The target was a YCII-related domain-containing protein from Pseudomonadota, possibly a single domain of a longer chain. Its binding site spanned helical and strand surfaces and mixed hydrophobic side chains with charges of both signs. The binder was a nanobody, numbered here sequentially rather than by an antibody scheme. All structures and outcomes came from computation, so experiments might tell a different story.

Target sequence: MFIVNLKYTLGLDLSSVEKFITEHRKFLDTCYDKGYFILSGPIHPRIGGIILANIEKLSQLKDILREDPFYINNIAEYEITNFTPTKWHKNLNIFFQKHE

Starting nanobody: QVQLQESGGGLVQAGDSLRLSCAASGRTPRIQAMGWFRQAPGKEREFVAGISRDGLSTHYADFVKGRFTISRDNVKNTVYLQMNSLKPEDTAVYYCAADRFKHSEWDVDALDYWGQGTQVTVSS

Folding the sequences together gives this model.
Amino acid sequence: MFIVNLKYTLGLDLSSVEKFITEHRKFLDTCYDKGYFILSGPIHPRIGGIILANIEKLSQLKDILREDPFYINNIAEYEITNFTPTKWHKNLNIFFQKHE
Amino acid sequence: QVQLQESGGGLVQAGDSLRLSCAASGRTPRIQAMGWFRQAPGKEREFVAGISRDGLSTHYADFVKGRFTISRDNVKNTVYLQMNSLKPEDTAVYYCAADRFKHSEWDVDALDYWGQGTQVTVSS
């Protein structure tokens, strides 16, 4: 499972971000519909965003993120942290509880 | 596209030092990670050392045992591998690799961009 820290490229005006934000949100909607992402949101102050990805392999996550308009248009840079969740709220069992 | 060019390889004797360089050029989206891999004849390509763009995250394979040091020069967009106390088993082609994603996975499949390699030969 991965945390994605997405940061706007240093030196960009926020107008550049706004230019692609609608396409980025459509990309996120597609990823939610496919079950790739659990949650996402902006960082405060507005320097980027965070995505919690329900993906097991880094190569698959990278393939998914290459379709992000923010990646394609060099709006954002991505840091990926691999982690194993050990505790979560019971309402999130469908994402985190292993099925055997 | 990202282009990676290795240099600094050669023939040395056991106990000697070499410094490898890897310059990234071309139409470069920001590279977030760079590292070194090596491949000895008849063996799989293996991780040697890696460094993040900010220089704050460094990683080494266990066989390095403090003999090699990875560093970077942000102005030259270049990564270095200082190899000290070289042994005959360090003989390999050394490859520079890079990625647009910052992460801590250093297997061959985790890196998107590769140089052509530079030969290091350590005689006994």

The target's helices contributed L58, K62, L65, R66, Y71 and I72, its strands F2, E77, Y78, E79, I80 and N82, and a loop N74. Each candidate introduced nanobody mutations into the incumbent, the best design so far, and was compared with it.

## Candidate 1

Q32D/F101Y was predicted to be severely damaging. In the starting design, CDR1's Q32 hydrogen-bonded to target E77, and CDR3's F101 lay against target K62, L65, R66, Y71, Y78 and I80. The mutant gave no reliable pose, so repulsion between acids and an awkward tyrosine hydroxyl were only possible explanations.

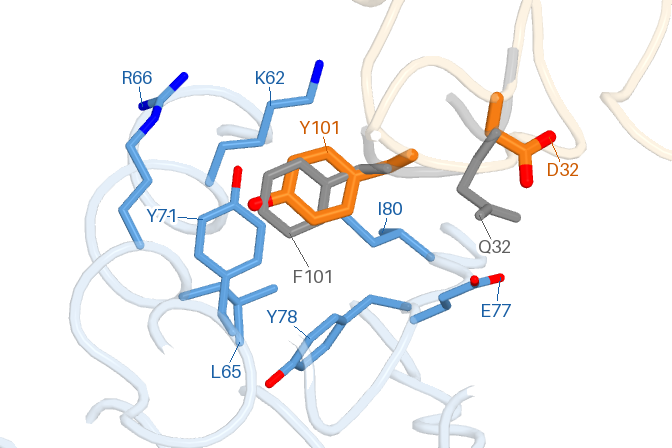
Q32D/F101Y is shown with target K62, L65, R66, Y71, E77, Y78 and I80, with old side chains in gray, new ones in orange and target residues in blue. Throughout, dashed lines are the polar contacts of just the one model drawn; the text goes by what most predictions agree on, which may be fewer bonds.

## Candidate 2

P29L/R100F was predicted to be advantageous and became the incumbent. CDR3's R100 had hydrogen-bonded to target N74 and the backbone of Y71, whereas F100 only grazed Y71. CDR1's R30 left target E77 and took over those bonds, while Q32 lost its hydrogen bond to E77. L29 made no lasting contact. The benefit may have come from repositioning R30, though neither mutation was isolated.

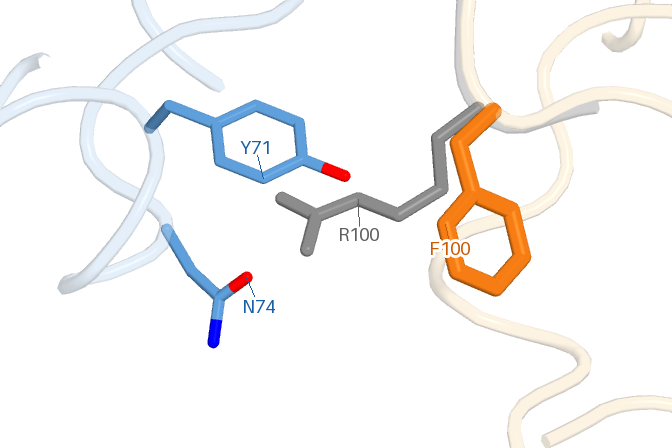
R100F is shown with target Y71 and N74.

## Candidate 3

For D99E/K102P, the prediction was severely damaging. In CDR3, D99 had formed a salt bridge with target K62. K102 had bridged to target E79 and paired its backbone with those of Y78 and I80. No dependable pose emerged, but proline lacks an amide hydrogen and could plausibly have disrupted that strand pairing.

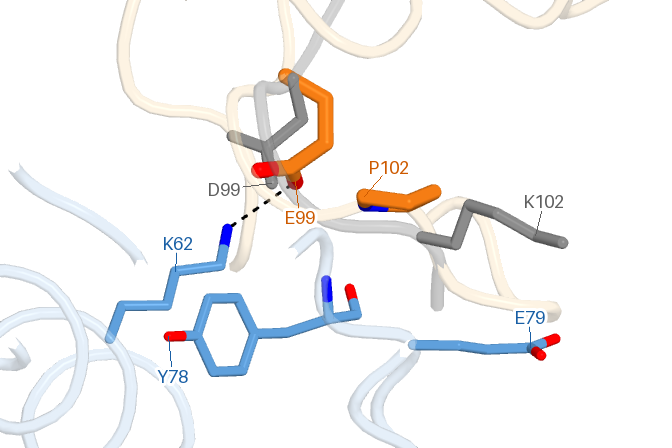
D99E/K102P is shown with target K62, Y78 and E79.

## Candidate 4

Q32H/H103E was predicted to be damaging. H32 rested on target E77 as glutamine had. In CDR3, E103 kept histidine's contacts with target L58 and I80 and added a salt bridge to K62, but the binder's D112 lost its own bridge to that lysine. The new charge pair thus seemed to replace an old one, while bringing an acid against hydrophobic side chains.

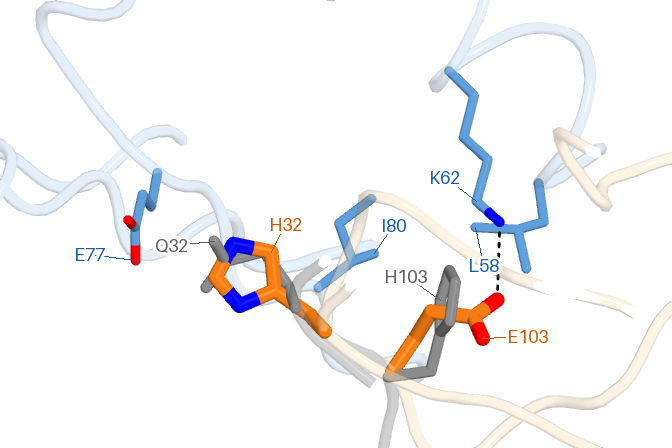
Q32H/H103E is shown with target L58, K62, E77 and I80.

## Candidate 5

R30N/F101A came out as severely damaging in the prediction. The shorter N30 lost arginine's hydrogen bonds and only brushed target Y71 and N74. A101 reached just target Y78 and I80. The binder's F100 moved onto target K62, L65 and R66, apparently without making up for these losses.

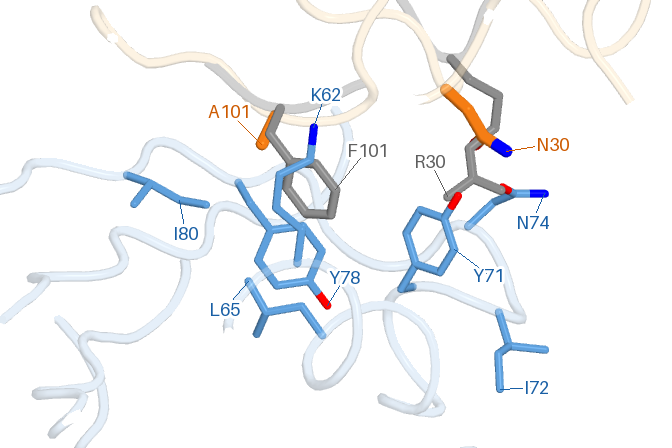
R30N/F101A is shown with target K62, L65, Y71, I72, N74, Y78 and I80.

## Candidate 6

F100R/F101L was predicted to be highly damaging. It restored the original arginine at a position that now barely met target Y71, and replaced the broadly packed F101 ring with a smaller, branched side chain. Without a trustworthy pose, contacts could not explain the result.

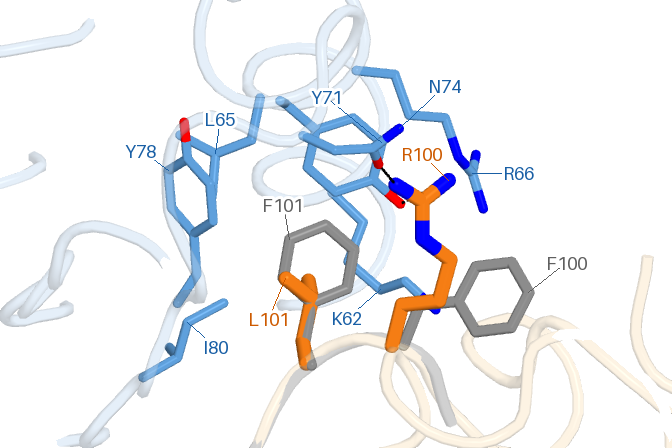
F100R/F101L is shown with target K62, L65, R66, Y71, N74, Y78 and I80.

## Candidate 7

The prediction for F100M/K102F was damaging. M100, like phenylalanine, only skimmed target Y71. F102 preserved the backbone pairing and still lay on target E79, but could not form lysine's salt bridge. The binder's S104 also lost a backbone hydrogen bond to target I80. An uncharged ring was probably a poorer neighbor for the glutamate.

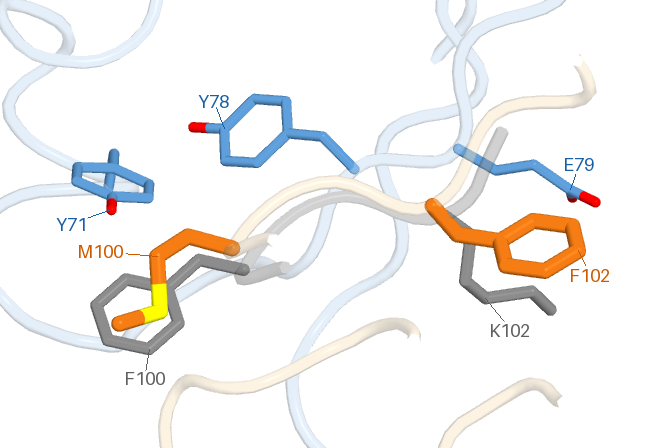
F100M/K102F is shown with target Y71, Y78 and E79.

## Candidate 8

H103T/E105I was predicted to be advantageous, making it the new incumbent. T103 retained contact with target L58 and I80. Further along CDR3, I105 gave up glutamate's hydrogen bond to target N82 but packed against both N82 and L58. Elsewhere, the binder's A110 settled against target L58 and S59, Q32 regained its bond to target E77, and D112 lost its bridge to target K62. Better hydrophobic coverage of L58 was a plausible source of the gain.

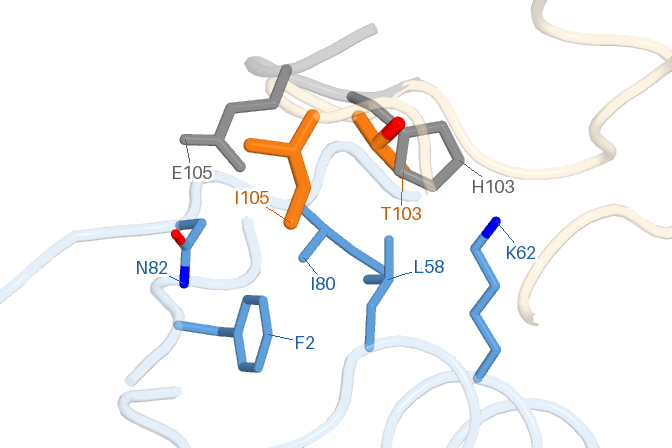
H103T/E105I is shown with target F2, L58, K62, I80 and N82.

## Candidate 9

F101W/D109Y, both in CDR3, was predicted to be damaging. W101 touched the same target residues as phenylalanine, and Y109 remained at the fringe near target S59. However, the binder's T103 left target L58 and replaced S104 as a hydrogen-bond partner for target I80's backbone, while Q32 stopped packing on target E77. The larger ring may have nudged the loop aside.

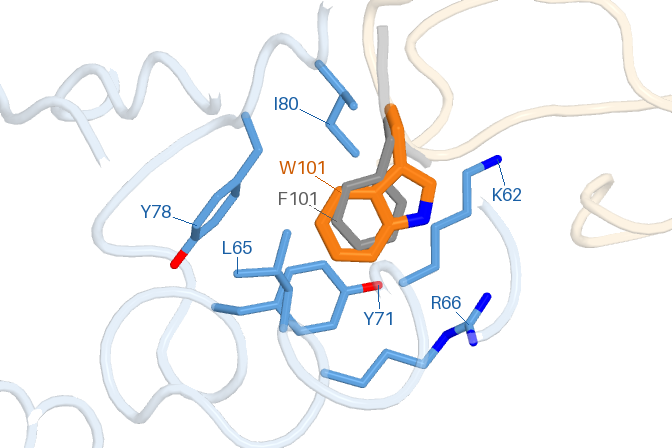
F101W is shown with target K62, L65, R66, Y71, Y78 and I80.

## Candidate 10

A33I/T103H was predicted to be advantageous and was carried forward. CDR1's position 33 had no sustained target contact before or after. The restored H103 lay on target L58 and I80, as threonine had. D112 recovered its salt bridge to target K62, although the binder's Q32 and S104 lost hydrogen bonds. These exchanges did not clearly explain the gain, and I33 may have acted within the nanobody.

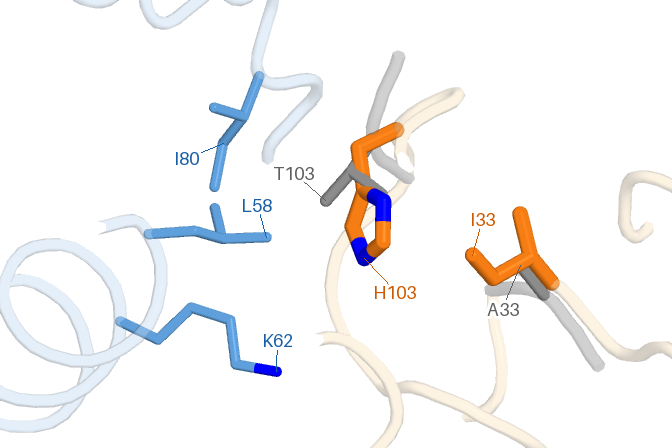
A33I/T103H is shown with target L58, K62 and I80.

## Candidate 11

Severe damage was predicted for F101Y/D112W. Y101 gained a hydrogen bond to the backbone of target K62 but lost contact with R66. Near the end of CDR3, D112 had formed salt bridges with both of these basic residues, whereas W112 merely leaned on K62. The new hydrogen bond seemed poor compensation for the lost packing and charge pairing.

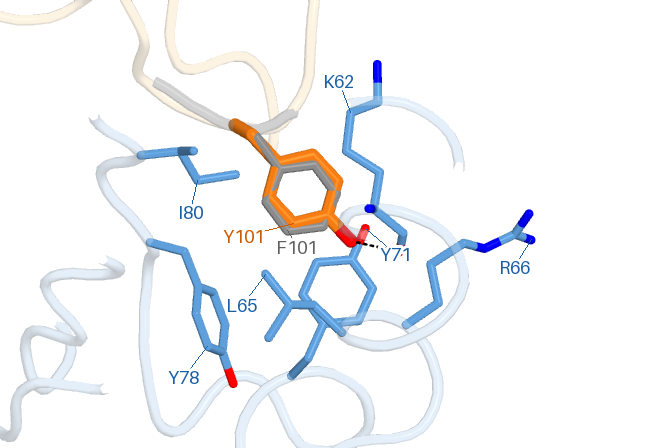
F101Y is shown with target K62, L65, R66, Y71, Y78 and I80.

## Candidate 12

R30K/I105V was predicted to be damaging. V105 still contacted target L58, but K30 lost arginine's hydrogen bonds to target Y71 and N74 and hardly reached either. Positive charge alone therefore appeared insufficient. Arginine's longer side chain and flat guanidinium group can engage several partners at once.

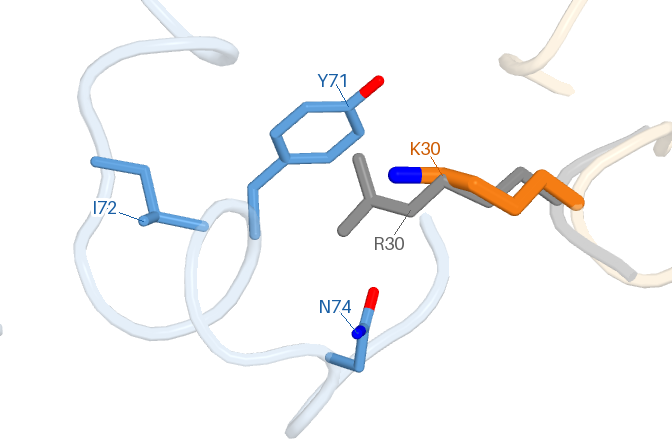
R30K is shown with target Y71, I72 and N74.

## Candidate 13

With F101L/A110M, the predicted effect was highly damaging. L101 lost target R66 and Y71, although the neighboring F100 moved in to contact them. M110 kept alanine's backbone hydrogen bond to target K62 and added packing on L58. Leucine probably filled the space less well than a flat aromatic ring.

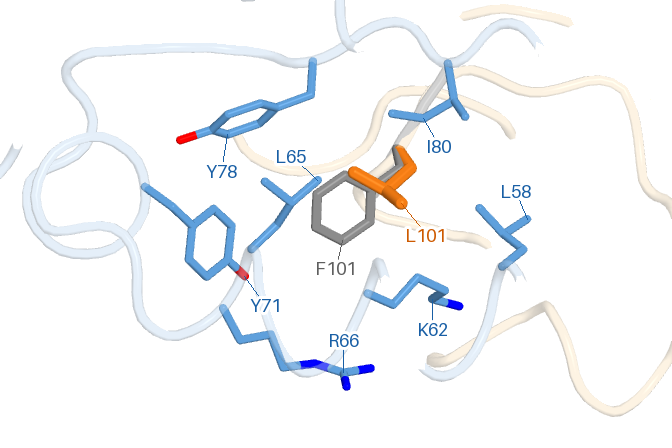
F101L is shown with target L58, K62, L65, R66, Y71, Y78 and I80.

## Candidate 14

F101L/K102L was predicted to be severely damaging. L101 lost target L65, R66 and I80. L102 abandoned target E79 and the backbone pairing with Y78 and I80, lying against L58 and K62 instead. Because F102 had kept that pairing, this looked like a broader loop displacement rather than a simple consequence of removing lysine.

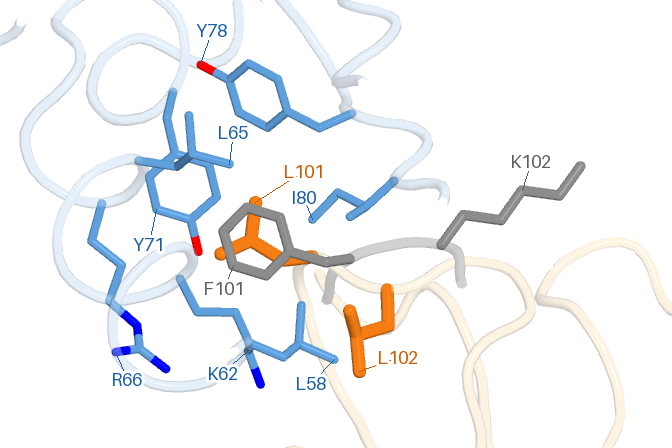
F101L/K102L is shown with target L58, K62, L65, R66, Y71, Y78 and I80.

## Candidate 15

K102R/A110P was damaging, according to the prediction. R102 kept the strand pairing and formed a salt bridge to target E79, which K102 no longer made in this incumbent. P110 retained the backbone bond to target K62 and added contact with L58. These contacts did not account for the decline, though proline may have strained CDR3.

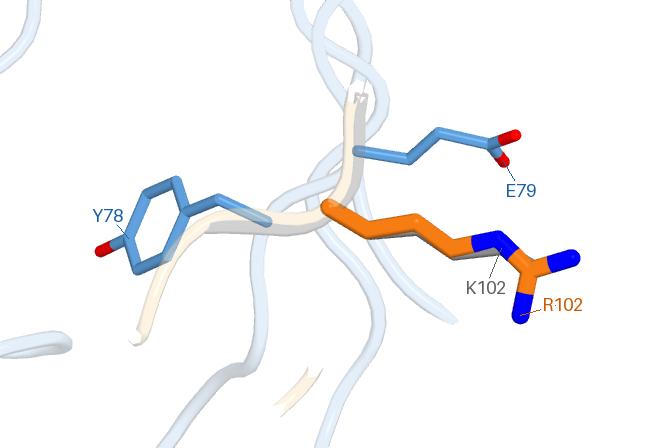
K102R is shown with target Y78 and E79.

## Candidate 16

I105P/A110D was predicted to be damaging. P105 lost isoleucine's contact with target L58 and only grazed N82. D110 kept the backbone bond to target K62 but placed a charged side chain against L58. Exchanging a hydrophobic neighbor for an acid probably suited that leucine poorly.

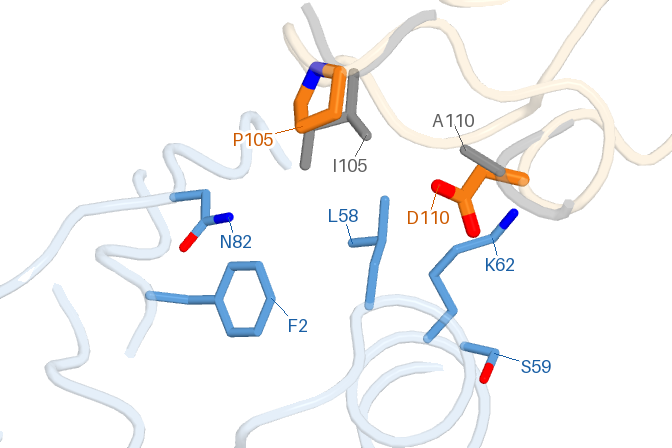
I105P/A110D is shown with target F2, L58, S59, K62 and N82.

## Candidate 17

The predicted effect of R53K/F101E was severely damaging. In CDR2, K53 preserved arginine's salt bridge with target E77. E101 lost target L65, Y71 and Y78, while both it and the binder's D99 gained salt bridges to target R66. Charge pairing apparently could not substitute for aromatic packing in this largely hydrophobic spot.

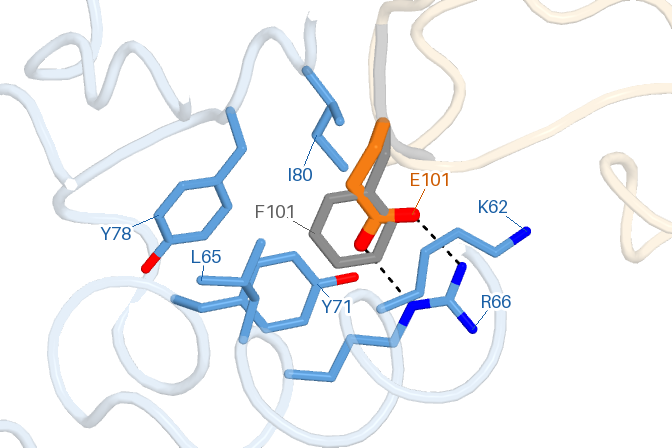
F101E is shown with target K62, L65, R66, Y71, Y78 and I80.

## Candidate 18

F101W/D112S was predicted to be damaging. W101 kept phenylalanine's contacts except target R66, and S112 lost aspartate's salt bridges to target K62 and R66. The decline was smaller than with F101Y/D112W, which also removed those bridges, so their loss alone probably did not explain that earlier, larger drop.

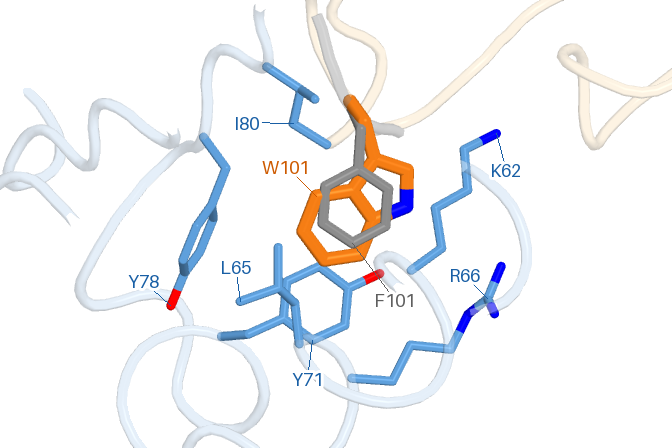
F101W is shown with target K62, L65, R66, Y71, Y78 and I80.

## The resulting design

Candidate 10 was the best design overall. It carried P29L/A33I/R100F/E105I, with H103 restored, and was predicted to be far better than the start, with a confidently modelled interface.

Final nanobody: QVQLQESGGGLVQAGDSLRLSCAASGRTLRIQIMGWFRQAPGKEREFVAGISRDGLSTHYADFVKGRFTISRDNVKNTVYLQMNSLKPEDTAVYYCAADFFKHSIWDVDALDYWGQGTQVTVSS

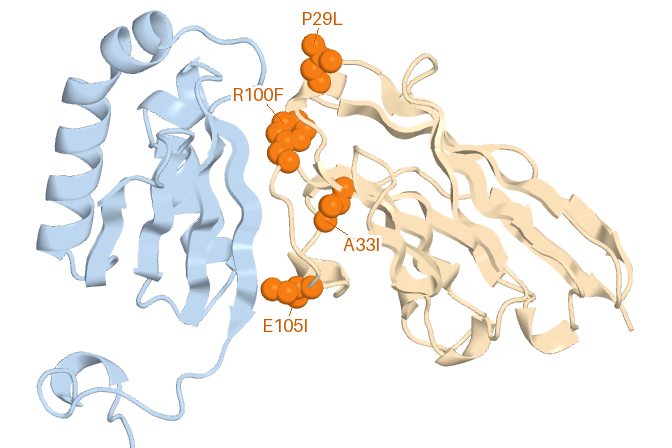
The final complex is shown with the target in pale blue, the nanobody in pale orange and side chains that differ from the start as orange spheres.

## What this target wants

Above all, the predictions favored phenylalanine at binder position 101, among target K62, L65, R66, Y71, Y78 and I80. Every candidate that replaced it fared worse, with the tryptophan variants declining least. Next door, they favored K102, with its backbone paired to target Y78 and I80 and its side chain beside E79. H103 and a hydrophobic I105 covered target L58.

Around this core, the favored design used R30 to hydrogen-bond with target Y71 and N74, and Q32 and a basic R53 to meet target E77. The acids D99 and D112 paired with target K62, D112 also reached R66, and the small A110 bonded to K62 through its backbone. L29, I33 and F100 made little or no direct contact, so any contribution was probably indirect.

The predictions disfavored candidates with small, aliphatic or hydroxyl-bearing or charged replacements at 101, shorter side chains at 30, an uncharged 112, acids against target L58, or prolines at 102, 105 or 110. Since mutations always came in pairs, these preferences remained inferences, firmest at position 101.